# Mutating a minibinder against a DUF3892 protein

The target is a DUF3892 domain-containing protein from Bacteroidota.

Target sequence: MAEYRISGIWKNSDGIITHYAVHLRTKNADGKSYTIDKAVKMTKAAAVELLQKPSNTAKTYLWDYAAASWFAGGDVHVVAGNQSFLRTTHDGTVRDNLLHLINYRYIY

Starting minibinder: RTISELERILRRLRRILKRAPKSERLQIWAVYKLYIETTFSPENASPELYELAQRRLREIRREILRELAQ

Here is the predicted structure of the unmutated complex.
Amino acid sequence: MAEYRISGIWKNSDGIITHYAVHLRTKNADGKSYTIDKAVKMTKAAAVELLQKPSNTAKTYLWDYAAASWFAGGDVHVVAGNQSFLRTTHDGTVRDNLLHLINYRYIY
Amino acid sequence: RTISELERILRRLRRILKRAPKSERLQIWAVYKLYIETTFSPENASPELYELAQRRLREIRREILRELAQ
């Protein structure tokens, strides 16, 4: 059972998401608090494969500019199809929500 | 985790911020805040190094805000 946070995206020159910034969220040894690991730059296909496992869960990780802090957003899940893709539970369209994540083009 | 590692990451952040459009600087800072906090967390670093990282991040954010106000 693994918990993840997705904080950002990479896009190609056509504006299409190619990678996600995926963080493992791990319960600390005290059993009461959690640590979010460094992002892994994960291809879209790898992120889909990871979340196809029903024991794996993910939420978006969003930046609050006013509070200057990160917070958990909506659940992320796989939509099955010819080409499976990721979607959030708060999004009526899959493109709009995940496309609004921070673009990691200057990072990694 | 060492002070030298932190200083290297902060130097990279300052270089990137110098070249980035002003409209993107707070986003870049936000991602580096997350990167630094996950790398130099209380679980991975001394409390002193964690506090130093937080102070340096706050200093850089203040500089960004001053430049945006100009």

All structures and binding outcomes described here are computed predictions, not measurements.

## R12L/R61K

In the starting binder, R12 on helix 1 grazes target Y106 and Y108, while R61 on helix 3 grazes target Y65 and A68. What does R12L/R61K do?

Result: Predicted binding is greatly reduced, and the variant cannot be placed reliably on the target. Such faint contacts do not explain the loss. The starting design remains the incumbent, the design on which each variant is built until one outperforms it.

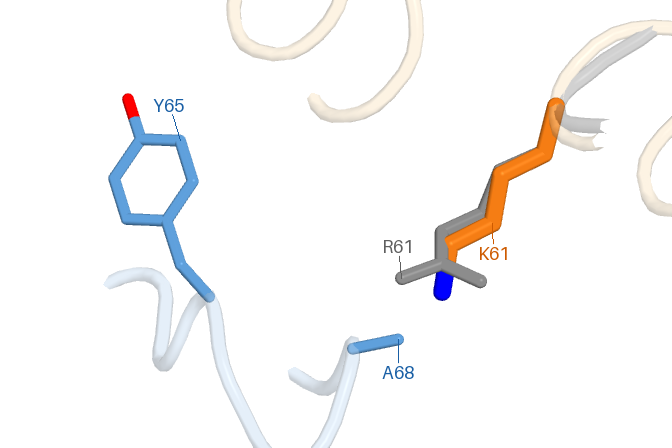
R61K near target Y65 and A68, with the variant overlaid on the earlier pose and the old side chain in gray, the new in orange and target residues in blue. In every panel, a dashed line is a polar contact in that particular model; the text follows the consensus of the predictions, so the two can differ.

## E24I/E43D

Binder E24, on helix 2, forms a salt bridge with target R105 and both hydrogen-bonds to and rests against Y106. Binder loop residue E43 only brushes target N28 and T35. How does E24I/E43D fare?

Result: It underperforms badly in silico, with no dependable binding pose. Isoleucine can make neither of glutamate's polar contacts, a plausible cause, although E43D may contribute.

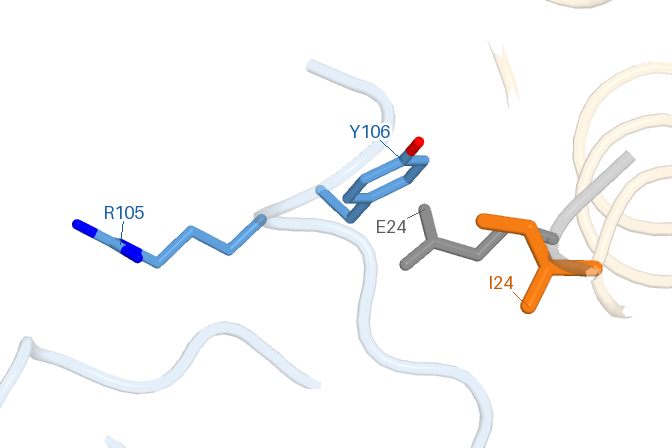
E24I with target R105 and Y106.

## E24K

What if E24K alone reverses the binder's charge beside target R105 and Y106?

Result: The mutation is expected to reduce affinity. Lysine still lies against Y106, but the salt bridge and hydrogen bond are gone, suggesting that packing alone cannot replace them.

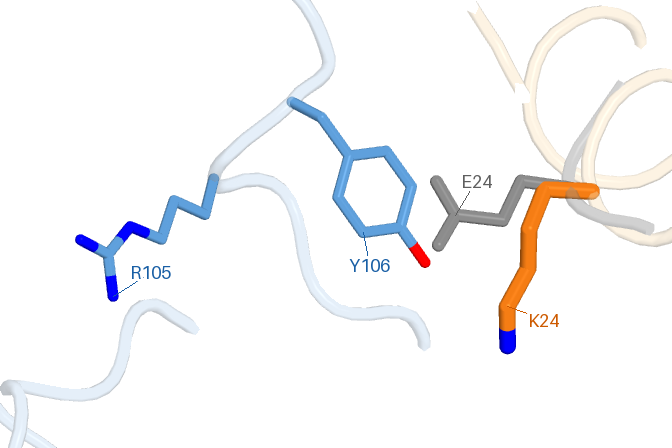
E24K with target R105 and Y106.

## A20S/Y32E

Binder A20, in a loop, skims target Y106, and Y32 on helix 2 leans on target I107. What follows from A20S/Y32E?

Result: Predicted binding is sharply reduced. S20 still skims Y106, but E32 hardly reaches I107. The binder shifts, separating its L26 from target Y65 and its Q27 from target I102. A carboxylate is probably a poor partner for nonpolar I107, though neither mutation is tested alone.

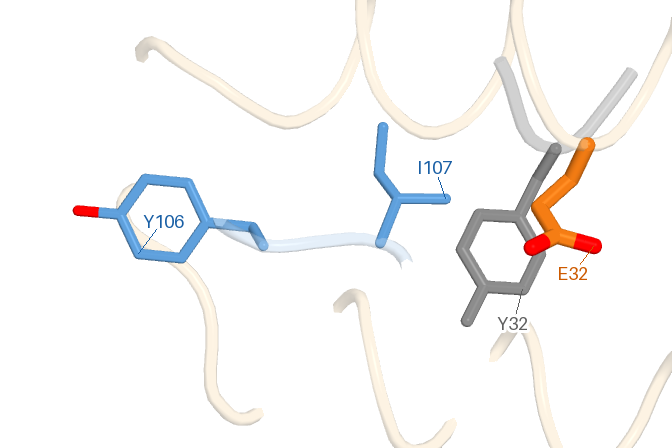
Y32E with target Y106 and I107.

## E24V/V31L

Binder V31, on helix 2, nestles against target I102, Y104 and I107, while binder E24 engages target R105 and Y106. How does E24V/V31L compare with the incumbent?

Result: It underperforms by a wide margin in silico, and no reliable pose emerges. Valine cannot form the salt bridge, and leucine may crowd the hydrophobic patch. Either could be responsible.

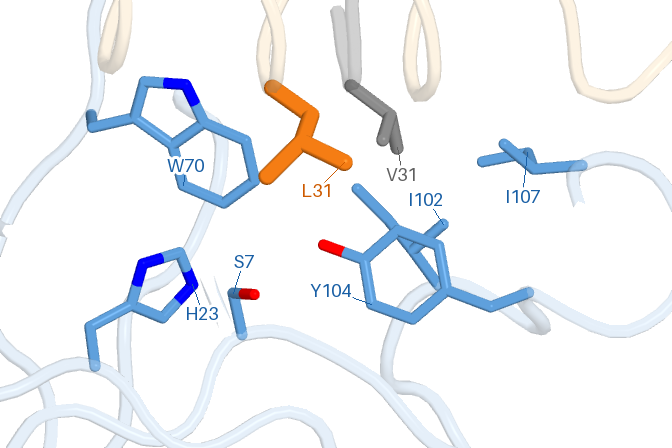
V31L among target S7, H23, W70, I102, Y104 and I107.

## I16T/Q27R

Binder I16, on helix 1, contacts target Y106, and Q27 on helix 2 lies against target Y65 and I102. What is the effect of I16T/Q27R?

Result: Predicted binding is essentially unchanged, so the incumbent stays. T16 keeps the Y106 contact, while R27 hydrogen-bonds to Y65 and still meets I102. Retaining the same partners may be why the pair is tolerated.

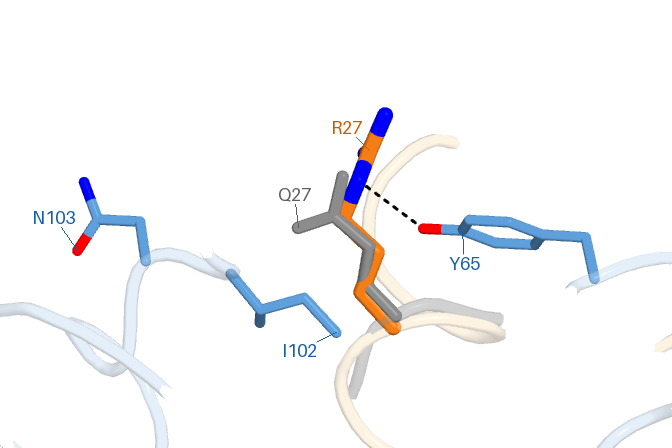
Q27R with target Y65, I102 and N103.

## A45S

Binder A45 sits in a loop and has no lasting contact with the target. What happens when A45S adds a hydroxyl?

Result: Expected affinity stays about the same, and the mutation is not kept. Serine finds no steady partner either, which likely explains the indifference.

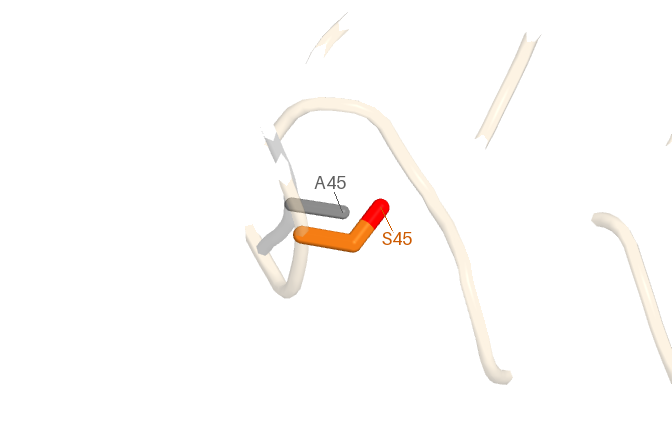
A45S, with no target residue near enough to draw.

## A30W

Binder A30, on helix 2, sits against target W63 and W70 and makes a backbone hydrogen bond to W70. What does A30W do among these rings?

Result: It is expected to reduce affinity severely, and the binder's placement becomes uncertain. The helix probably approaches the two tryptophans too closely to admit a bulky side chain.

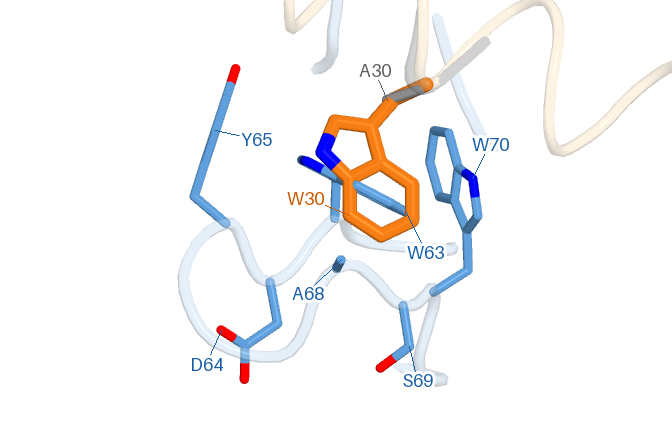
A30W overlaid on the earlier pose, with target W63, D64, Y65, A68, S69 and W70.

## T38E

Binder T38, on helix 2, touches target I36, D37 and K38. How does T38E perform beside this mix of charges?

Result: Predicted binding is strongly reduced, with no trustworthy pose. Although glutamate could in principle pair with K38, it may be too long for the site or repelled by D37.

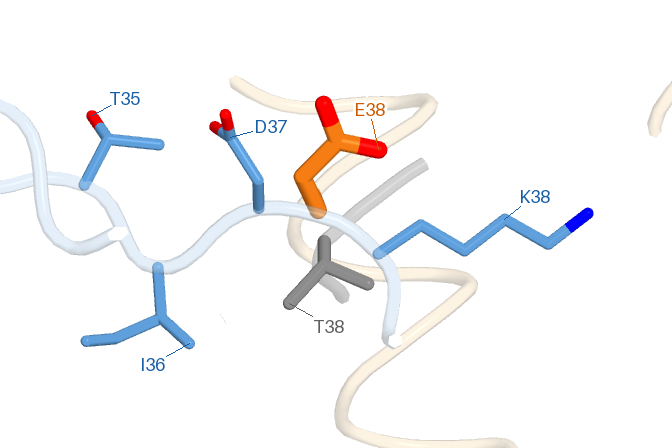
T38E with target T35, I36, D37 and K38.

## K33W

Binder K33, on helix 2, lies along target W63. What comes of placing a ring there with K33W?

Result: The variant underperforms in silico. W33 also rests on W63, so the contacts offer no clear explanation.

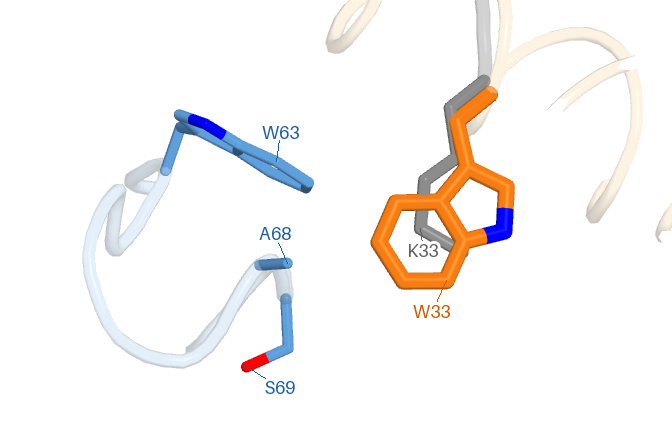
K33W with target W63, A68 and S69.

## E24K/L26F

On binder helix 2, L26 contacts target Y65, and E24 bonds with target R105 and Y106. What does E24K/L26F yield?

Result: A large reduction in affinity is predicted. K24 retains only packing against Y106, F26 scarcely meets Y65, and binder T38 loses target K38. Since E24K alone costs less, the phenylalanine probably adds to the damage.

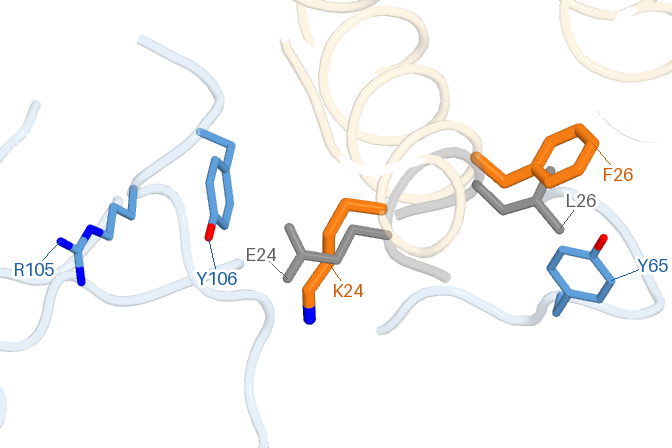
E24K/L26F with target Y65, R105 and Y106.

## E24S

How does the small, neutral side chain of E24S compare with the binder glutamate that pairs with target R105 and Y106?

Result: Predicted binding is reduced. Serine loses the salt bridge and hydrogen bond and only brushes Y106. Every variant that replaces E24 falls behind, which points to a preference for an acid able to reach R105.

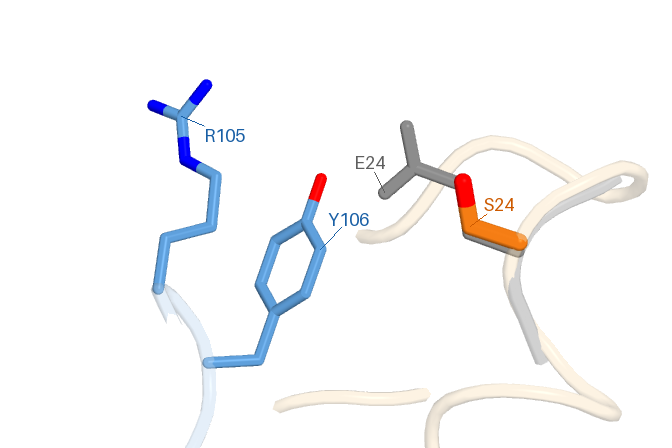
E24S with target R105 and Y106.

## Q27D/Y35E

On binder helix 2, Q27 rests against target Y65 and I102, and Y35 against target K38 and Y108. What happens when Q27D/Y35E makes both acidic?

Result: The variant outperforms the starting design in silico and becomes the incumbent. D27 keeps both contacts and adds a hydrogen bond to Y65. E35 gives up packing against Y108 but stays against K38, now forming a salt bridge. Elsewhere, binder R1 no longer sits near the like-charged target K38, and binder L26 leaves Y65. Better polar pairing likely helps, though the credit cannot be divided between the mutations.

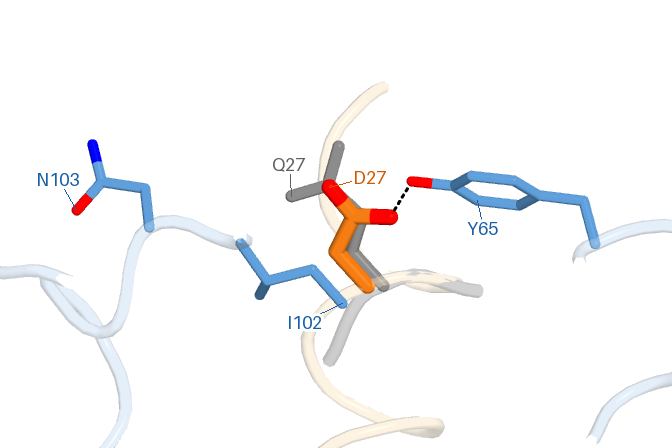
Q27D with target Y65, I102 and N103.

## D27E/E35Y

Binder D27 now engages target Y65 and I102, and binder E35 pairs with target K38. What if D27E/E35Y lengthens the first acid and restores the tyrosine?

Result: Predicted binding is greatly reduced, so D27 and E35 stay. The binder adopts a different pose, with E27 against target H23, W70 and Y104 and hydrogen-bonded to Y108, and Y35 against target Y65. Changing both polar partners may undermine the earlier arrangement.

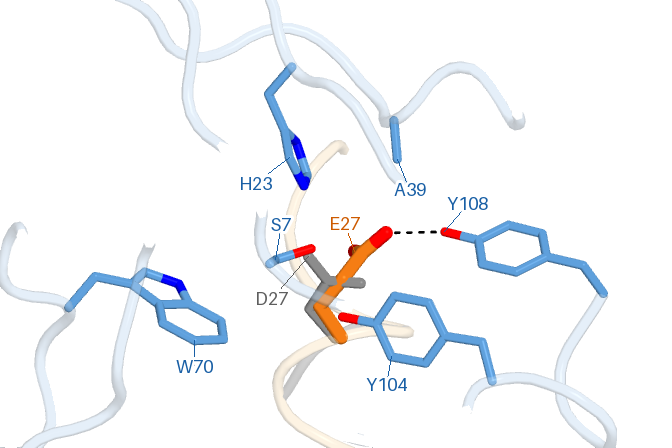
D27E with the old binder overlaid on the new pose, among target S7, H23, A39, W70, Y104 and Y108.

## A30L/V31T

In the incumbent, A30 meets target W63 and W70, and V31 meets target Y104 and I107. How does A30L/V31T fare?

Result: It underperforms heavily in silico. L30 touches target W63, W70 and I102 but loses the backbone hydrogen bond, while T31 trades Y104 for I102. Binder D27 also parts from target Y65, and binder W29 from W63. As with A30W, bulk may push the helix away, though threonine's polarity could also matter.

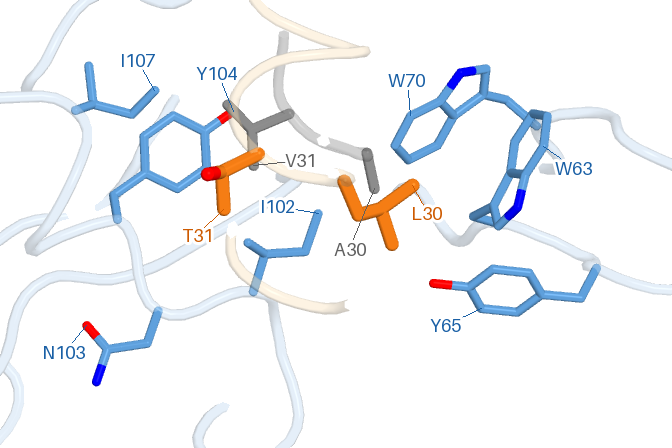
A30L/V31T with target W63, Y65, W70, I102, N103, Y104 and I107.

## W29H

Binder W29, on helix 2, leans on target W63. What does the smaller, more polar ring of W29H do?

Result: It is expected to enhance affinity and joins Q27D/Y35E in the incumbent. H29 keeps the W63 contact. Binder R61 now hydrogen-bonds to the backbone of target Y65 and touches A68, while binder E35 stops packing against target K38. The smaller ring may let helix 3 settle closer.

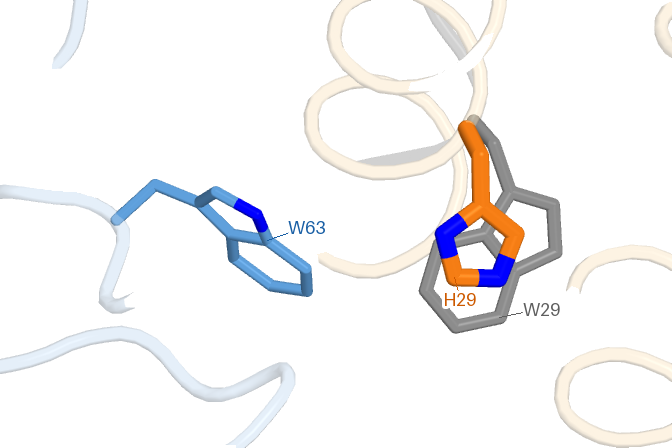
W29H with target W63.

## V31Q/R61V

Binder V31 contacts target Y104 and I107, and binder R61 reaches target A68 and the Y65 backbone. What is the outcome of V31Q/R61V?

Result: Predicted binding is steeply reduced, and the incumbent stands. Q31 touches target I102, Y104 and I107 and hydrogen-bonds to the N103 backbone, and binder E24 gains a hydrogen bond to target Y106. V61, however, has no steady contact. Losing the arginine's contacts, placing an amide in a hydrophobic patch, or both may outweigh the new bonds.

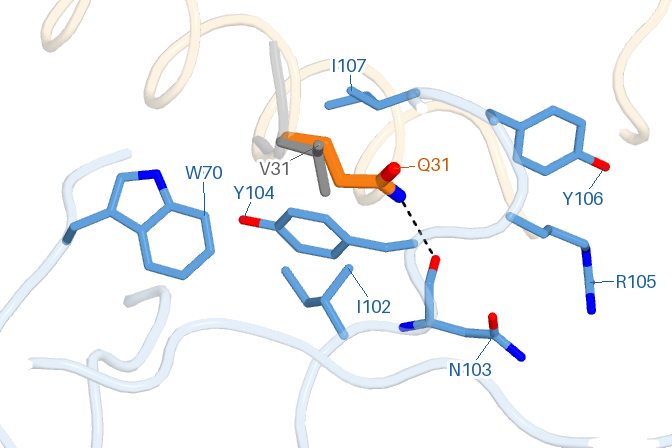
V31Q with target W70, I102, N103, Y104, R105, Y106 and I107.

## Which design is best overall?

The best design carries Q27D/W29H/Y35E. It far outperforms the start in silico, and its interface is predicted with confidence.

Final sequence: RTISELERILRRLRRILKRAPKSERLDIHAVYKLEIETTFSPENASPELYELAQRRLREIRREILRELAQ

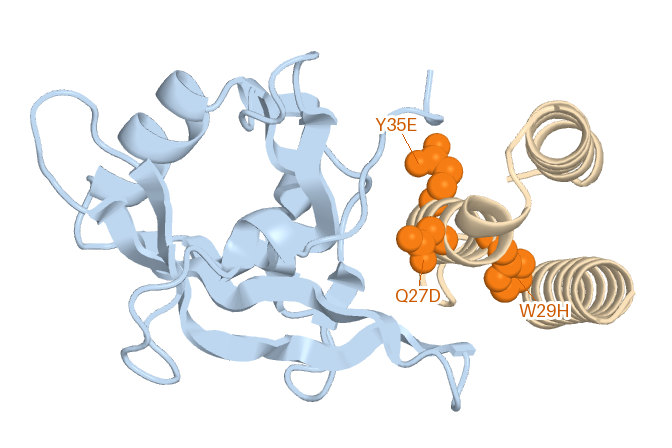
The final complex, with the target in pale blue, the binder in pale orange and the side chains changed by Q27D/W29H/Y35E as orange spheres.

## What does this target want from a binder?

The predictions favor an interface carried by helix 2, with a closely fitted nonpolar center. A small binder A30 sits against target W63 and W70, and a compact V31 against target Y104 and I107. Binder Y32 covers target I107, and K33 lies along target W63. Binder I28 and L34, neither of them varied, add packing against target Y106 and against H23, Y61 and W70, respectively.

Around that center, the predictions favor polar partners. Binder E24 pairs with target R105, and the acids D27 and E35, favored as a pair, hydrogen-bond to target Y65 and Y108 in the final model. Histidine is preferred to tryptophan at binder position 29, and with it binder R61 reaches the target's Y65 backbone.

The predictions argue against removing the acid at binder position 24, adding bulk at 30, and placing tryptophan at 33 or glutamate at 38. Larger or polar residues at 31, phenylalanine at 26, glutamate at 32 and replacements for R61 also look unfavorable, though that evidence comes only from paired mutations.